# Changing a nanobody against a KGK family protein

The target is a KGK family protein from an unclassified Synechocystis.

Target sequence: MDKRQLLNPEDVVSVTDSDKICINHKTFTVQELLGAFFTKWFNSDIGKRWLFEGTECQYLAPGKLWKKGKIKISLEFIPDEAESPLDEIRREMAEN

Starting nanobody (VHH), numbered sequentially along the chain: QVQLAESGGGLVQPGGSLRLSCSASGGISGLFLMGWYRQAPGKQRELVASIAVFDPSLTNYADSVKGRFTISRDNVEKRVYLEMNNLKPEDTAVYYCNAVDMYGDYWGQGTQVTVSS

In silico complex, binder last:
């Protein structure tokens, strides 16, 4: 099961101060960041399609047939590796 | 839905000044860009100035208004302003407030600016 997920516009992200990009603060919603990308770097009708509406495309995965649709830029959240049951036992033993 | 209301238009002599104001209301939390467009009779609507909601120093101006017009916004209120100085007859147009979020564009009803001797 893929644990990566595309974020929703109202989801909140917080980064370290050294990793700030485009917005001069560390904590923001997805829509705030994408809006800042638009205003700073993608301020055009084409940019609006790539960031929000989607732009018409055909998609081909290796070994598949072409499919029509739209493509757009999105943010993906990548969770840390899940803790194994063994790691939990080790932690409890160390606390004794 | 976002609703926009313009004010500040009027008749002014060449070389004069006007200040336009636009108020936004409704579902405005997702707005990331606001600005001003204008349309003269028989012409296409054109960008005059825009300002990023999240960074008021990030502005854009049409070449024809650079150095004469200044866009700004109130940090605590839902307003954007266009300070127009050294006005010329070619600035005569209906001026429209525009706001943008990820779902689309929103427009005001427009305010007439007329520059005439």
């Amino acid at each position: 099961m893929d644990k990566r997920q595309l974020l929703n516009p109202e989801d909140v992200v917080s980064v370290t101060d050294s990793d700030k990009i485009c917005i001069n603060h560390k904590t923001f919603t997805v829509q705030e960041l994408l809006g800042a990308f638009f205003t700073k770097w993608f301020n055009s009708d084409i940019g609006k399609r790539w960031l929000f509406e989607g732009t018409e495309c055909q998609y081909l995965a290796p070994g598949k047939l072409w499919k029509k649709g739209k493509i757009k830029i999105s943010l993906e959240f990548i969770p840390d590796e899940a803790e194994s049951p063994l790691d939990e036992i080790r932690r409890e033993m160390a606390e004794n | 839905q976002v609703q926009l209301a313009e004010s500040g238009g009027g008749l002014v002599q060449p070389g004069g000044s006007l200040r336009l104001s636009c108020s936004a209301s409704g579902g405005i939390s997702g707005l990331f860009l606001m600005g001003w467009y204008r349309q003269a009779p028989g012409k296409q609507r054109e960008l005059v100035a825009s300002i990023a909601v999240f960074d008021p120093s990030l502005t854009n101006y049409a070449d024809s208004v650079k150095g004469r017009f200044t866009i700004s916004r109130d940090n605590v209120e839902k307003r954007v302003y266009l300070e127009m100085n050294n006005l010329k007859p070619e600035d005569t147009a209906v001026y429209y407030c525009n706001a943008v979020d990820m779902y689309g564009d929103y427009w005001g009803q427009g305010t007439q600016v007329t520059v005439s001797s």

All structures and effects on binding described here are computed, not measured, and reflect how a prediction judges the interface.

## F32->L and L33->N

With F32->L and L33->N in CDR1, the design outperforms the starting nanobody in silico by a wide margin. The starting sequence has no reliable placement on the target. Now binder L32 rests against target Q31, G35 and F52, while binder N33 meets target F38 and hydrogen bonds to T39. A hydrophobic side chain beside a small amide appears to suit this helical surface, though their contributions cannot be separated. This design becomes the reference, on which further changes are made.

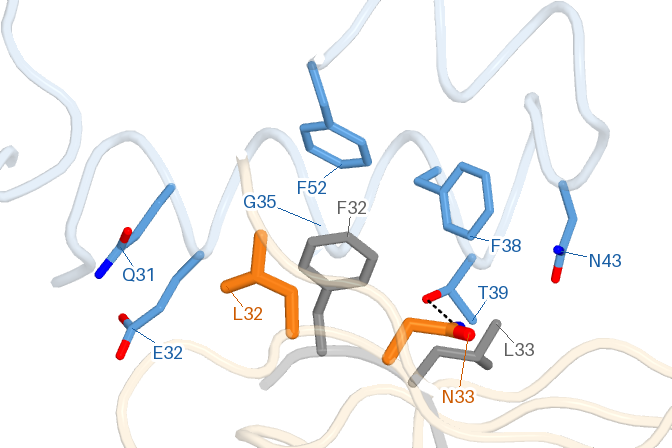
F32->L and L33->N near target Q31, G35, F38, T39 and F52, with old side chains gray, new ones orange and target residues blue. Dashes in these pictures mark polar contacts in a single prediction; a bond that most other predictions lack is treated as absent in the text.

## F54->H and M102->E

Combining F54->H in CDR2 with M102->E in CDR3 gives a design that greatly underperforms the reference. Binder F54 normally lies against target I23, E32, G35 and A36, and binder M102 against target P9, Q31, L34 and F52. After the changes, no dependable complex is predicted. Burying polar or charged groups in these partly hydrophobic patches is probably costly.

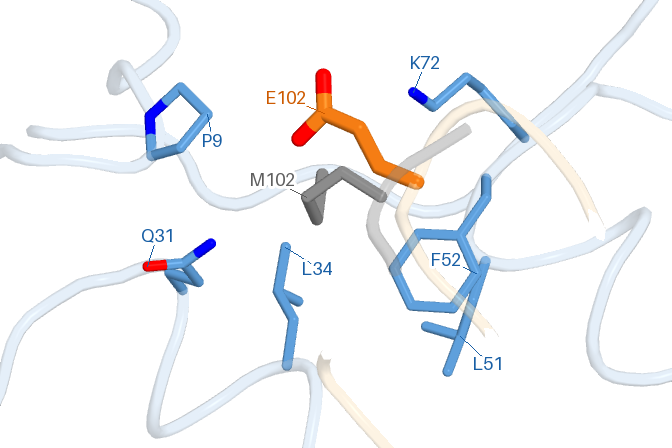
M102->E among target P9, Q31, L34 and F52.

## N33->T and D55->L

The design carrying N33->T and D55->L underperforms in silico. Binder T33 keeps the contact with target F38 and the hydrogen bond to T39. Binder L55 leans on target I23, where aspartate only grazed I23 and N24. Binder R45 even gains a salt bridge to target D45, and binder S50 a hydrogen bond to the target's T39 backbone. These contacts do not explain the decline, and neither change is kept.

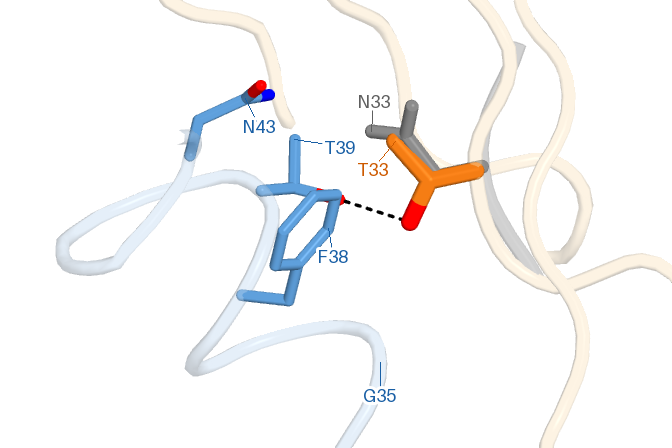
N33->T beside target F38, T39 and N43.

## Y103->K and D105->Y

Y103->K and D105->Y, both in CDR3, leave the design underperforming the reference. Binder position 103 loses its faint contact with target F52 and E53. Binder Y105 lies against target F38, D45 and K48 and hydrogen bonds to D45, removing a close pairing of negative charges. It also gives up the salt bridge to K48, and binder M102 loses target L34. Those losses may outweigh the gains.

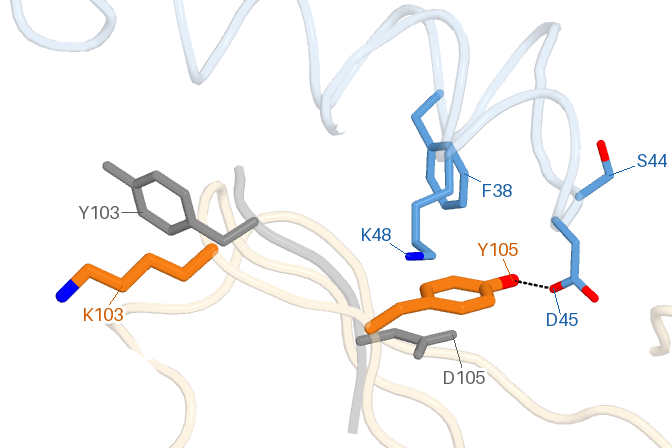
D105->Y and Y103->K with target F38, S44, D45 and K48.

## A52->P and L58->A

When CDR2 receives A52->P and L58->A, the design underperforms severely in silico and cannot be placed with confidence. In the reference, binder A52 only brushes target T39, but binder L58 spans target C22, A36, T39 and K40. Alanine is probably too short to cover that surface, and proline may distort the loop.

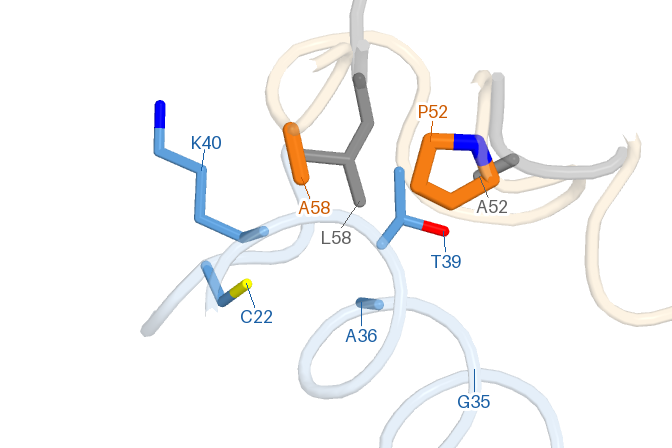
L58->A and A52->P, with the variant laid onto the earlier design's pose, near target C22, A36, T39 and K40.

## N33->M and D55->G

The pair N33->M and D55->G underperforms by a large margin, with no reliable binding arrangement predicted. Methionine lacks the amide with which binder N33 can hydrogen bond to target T39. Binder D55 has little contact to lose at target I23 and N24, but glycine could make CDR2 too flexible. The reference stays as it is.

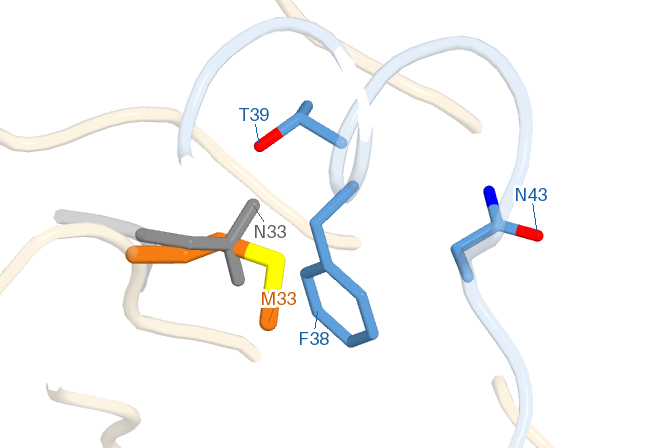
N33->M next to target F38, T39 and N43.

## D55->Q and M102->F

With D55->Q and M102->F, the design outperforms the reference in silico. Where aspartate hardly reached the target loop, binder Q55 settles against I23 and N24 and hydrogen bonds to the backbone of C22 and N24. Glutamine's extra length and ability to donate hydrogen bonds plausibly allow this. Binder F102 keeps methionine's contacts with target P9, Q31 and F52, though not L34, and its rigid ring may suit the proline and aromatic neighbors. Both changes enter the new reference.

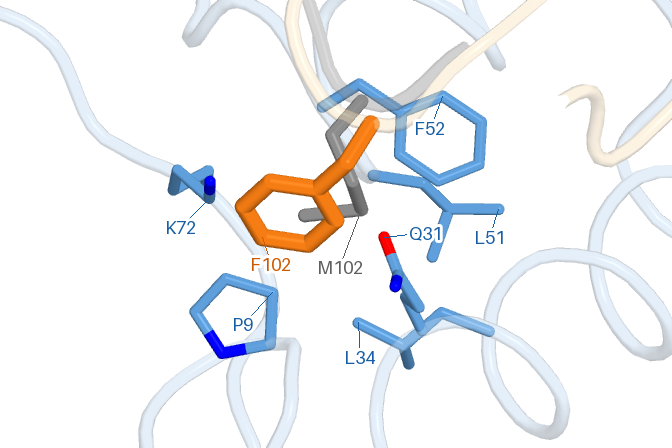
M102->F among target P9, Q31, L34 and F52.

## L32->V and D105->L

Introducing L32->V and D105->L makes the design underperform markedly. Binder V32 still meets target Q31 and G35 but no longer reaches F52. Binder L105 stays against target K48 without the salt bridge, and binder F102 loses target Q31. Removing the negative charge near target E53 apparently does not compensate for the shorter reach and the lost ion pair.

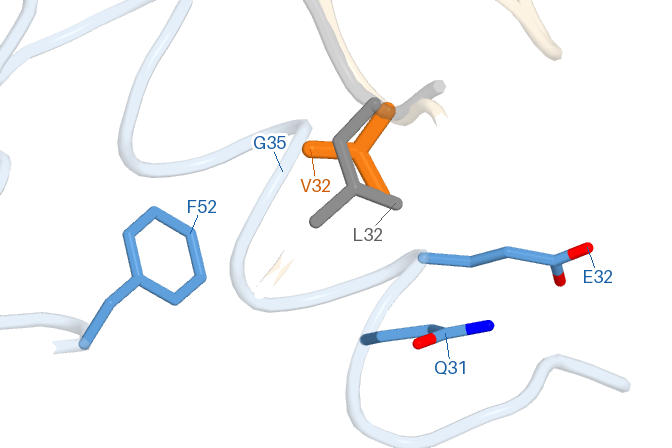
L32->V with target Q31, E32, G35 and F52.

## F54->Y and Q55->Y

Two tyrosines, F54->Y and Q55->Y, yield a design that underperforms in silico. Binder Y54 hydrogen bonds to target Q31 and stays against E32, but leaves I23, G35 and A36. Binder Y55 contacts target I23 and H25, keeping the backbone hydrogen bond to N24 but not to C22. The new polar contact at 54 seems a poor exchange for phenylalanine's seat between loop and helix.

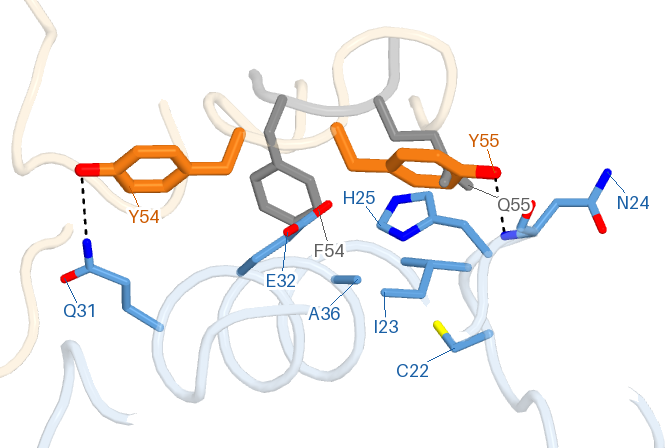
Q55->Y and F54->Y near target C22, I23, N24, H25, Q31 and E32.

## F54->M and G104->P

The design with F54->M and G104->P strongly underperforms the reference. Binder M54 likewise leaves target I23, G35 and A36, contacting Q31 and E32, while binder P104 loses glycine's glancing contact with target E53. Binder L32 parts from target G35, and binder Q55 from target N24. New hydrogen bonds, from the binder's G30 backbone to target Q31 and from binder Q55 to target H25, suggest a shift into a less favorable fit.

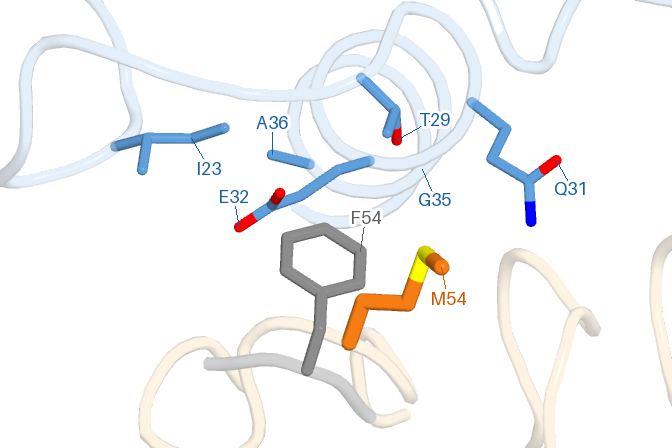
F54->M among target I23, Q31, E32, G35 and A36.

## L32->T and G104->A

After L32->T and G104->A, the design underperforms heavily in silico, and its position on the target becomes uncertain. Threonine is shorter and more polar than leucine, so it probably covers target Q31, G35 and F52 poorly. Binder G104 scarcely meets target E53, but may permit a CDR3 backbone shape that alanine and proline disfavor.

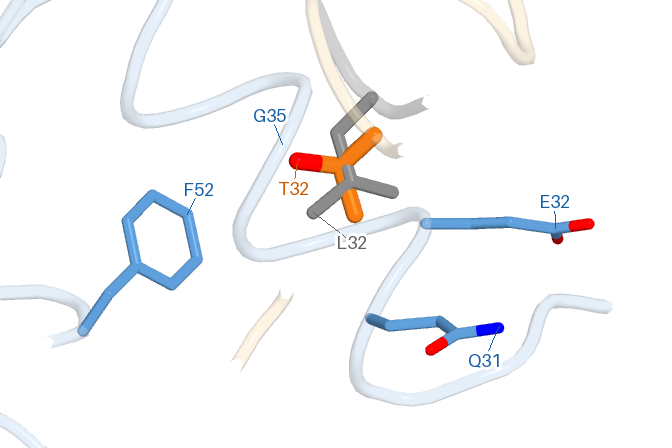
L32->T beside target Q31, G35 and F52.

## Q55->K and F102->L

Together, Q55->K and F102->L produce a design that underperforms by a wide margin. Binder K55 hydrogen bonds to the target's C22 backbone but loses glutamine's contacts with I23 and N24. Binder L102 touches target P9, Q31 and F52 just as phenylalanine does. The visible loss is therefore at 55, although a poorer fit without the ring at 102 may also contribute.

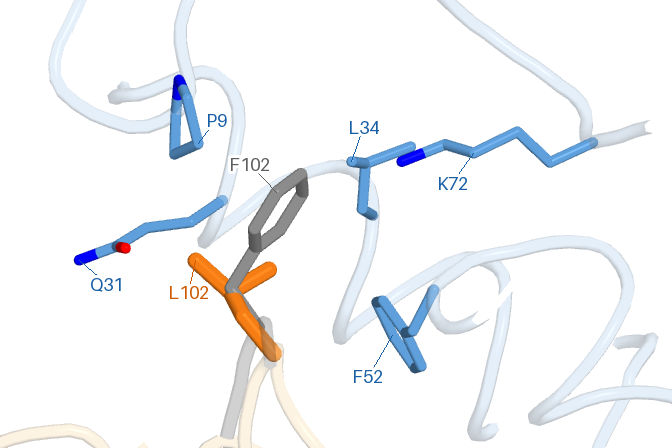
F102->L with target P9, Q31 and F52.

## Q55->R and F102->P

The combination of Q55->R and F102->P greatly underperforms in silico, giving no trustworthy complex. Arginine may be too long for glutamine's place against target C22, I23 and N24. Proline constrains the CDR3 backbone and offers much less surface to target P9, Q31 and F52. Neither change is retained.

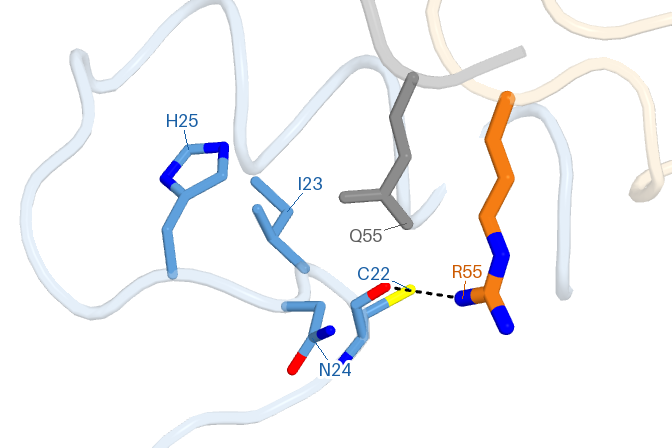
Q55->R near target C22, I23, N24 and H25.

## G30->R and S50->G

With G30->R in CDR1 and S50->G in CDR2, the design outperforms the reference in silico. Binder G30 has no stable target contact, whereas R30 forms a salt bridge with target E10. Binder G50 gives up serine's hydrogen bond to target N43, but binder N33 now bonds to N43, and binder N60 to the target's K40 backbone. The added ion pair, the room freed at 50, or both could be responsible. This design becomes the reference.

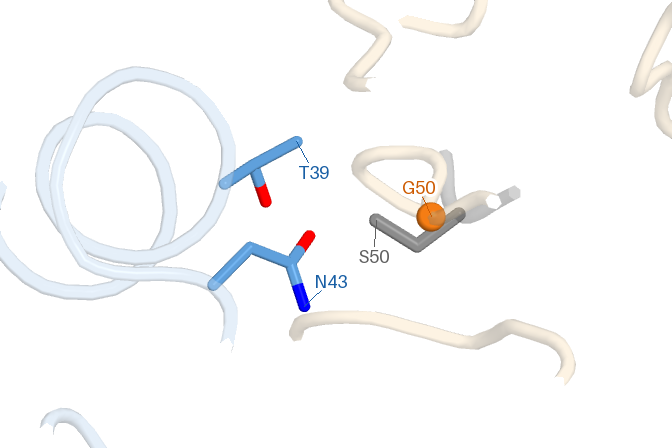
S50->G beside target T39 and N43.

## Q55->I and V100->W

Adding Q55->I and V100->W causes the design to underperform severely, with no convincing placement. Binder V100 sits among target F38, K48 and F52, where tryptophan is probably too bulky. The isoleucine side chain also cannot reproduce glutamine's hydrogen bond to the target's N24 backbone.

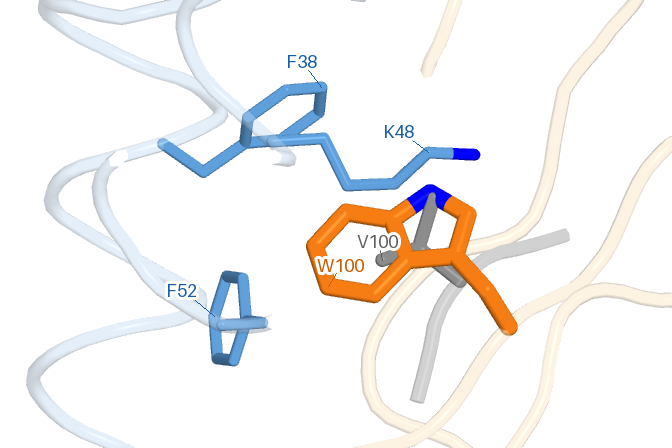
V100->W among target F38, K48 and F52.

## N33->T and F102->Y

A design bearing N33->T and F102->Y underperforms in silico. Binder Y102 preserves the ring's contacts and adds a hydrogen bond to target K72, while binder Y37 gains one to the target's S44 backbone. However, binder T33 bonds to target T39 but no longer to N43, and binder N60 loses its links to both. Weakening this polar network may cost more than the new bonds return.

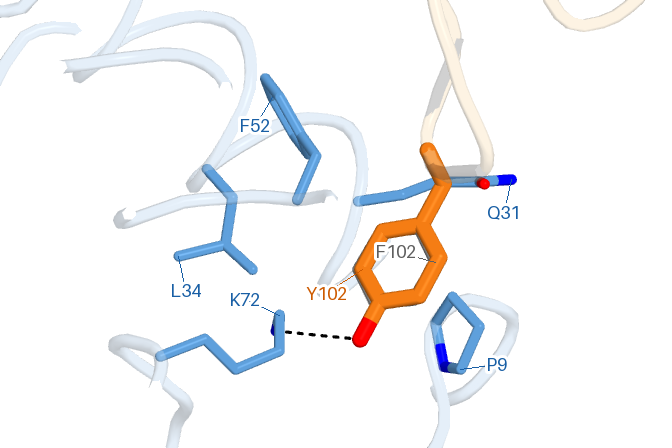
F102->Y with target P9, Q31, F52 and K72.

## R30->Q and F54->I

R30->Q paired with F54->I far underperforms the reference, and the prediction no longer settles on a credible complex. Neutral glutamine cannot keep the salt bridge to target E10. Branched isoleucine probably fits poorly where the flat ring lies against target I23, E32, G35 and A36.

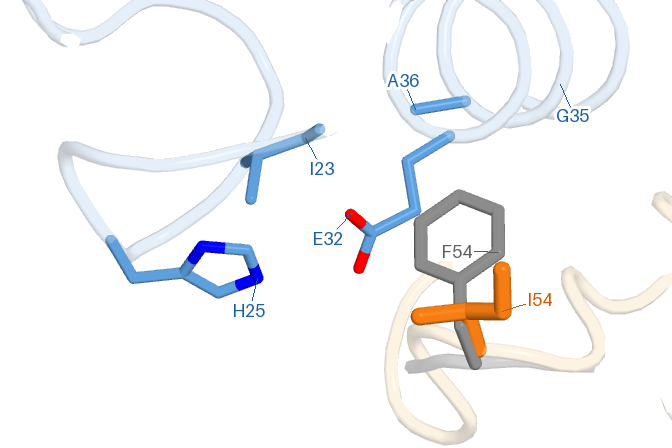
F54->I near target I23, E32, G35 and A36.

## F54->L and F102->T

With F54->L and F102->T, the design underperforms substantially in silico. Binder L54 contacts target Q31 and E32 and abandons I23, G35 and A36, as tyrosine and methionine do. Binder T102 only skims target P9 and F52, and binder Q55 trades target N24 for a hydrogen bond to H25. The smaller side chains appear unable to fill the places of the two rings.

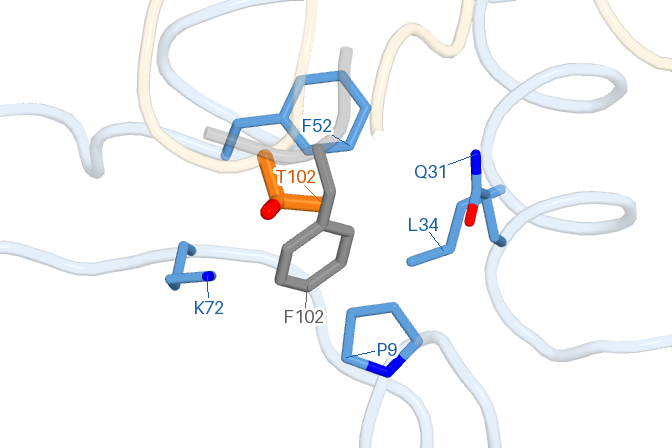
F102->T among target P9, Q31 and F52.

## What the predictions favor

The best design overall carries G30->R, F32->L, L33->N, S50->G, D55->Q and M102->F. It far outperforms the starting nanobody in silico, and its interface is predicted with moderate confidence.

Final sequence: QVQLAESGGGLVQPGGSLRLSCSASGGISRLLNMGWYRQAPGKQRELVAGIAVFQPSLTNYADSVKGRFTISRDNVEKRVYLEMNNLKPEDTAVYYCNAVDFYGDYWGQGTQVTVSS

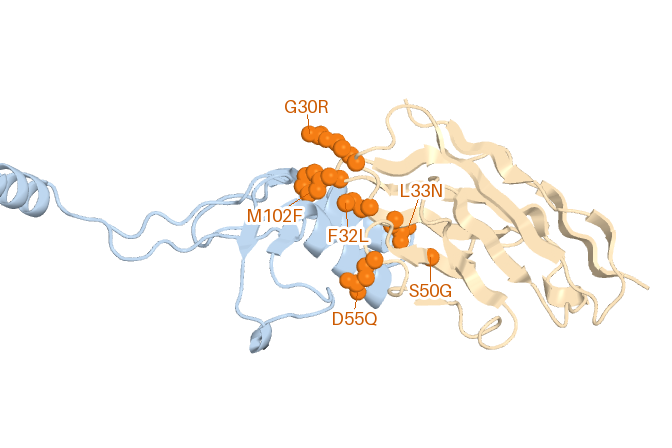
The final complex, with the target pale blue, the binder pale orange and side chains that differ from the start as orange spheres.

Because the changes come in pairs, preferences at single positions are inferences. The predictions favor a closely fitted hydrophobic center: binder L32, V100 and F102 surround target F52, binder F54 lies between target I23 and the helix at G35 and A36, and binder L58 covers target C22, A36, T39 and K40. Phenylalanine looks especially suitable at 54, since every design replacing it underperforms.

Around this center, they favor neutral amides: binder N33 for target T39 and N43, binder Q55 for the target backbone at N24, and binder N60 for that at T39 and K40, with glycine accommodated at 50. Complementary charges complete the modelled interface, pairing binder R30, R45 and D105 with target E10, D45 and K48, respectively.

The predictions argue against shortening the binder's leucines at 32 and 58, adding bulk at 100, placing small or charged residues at 102, or giving up G104, D105 or the amides at 33 and 55. Extra hydrogen bonds are not expected to improve binding when they come at the expense of this packing and polar network.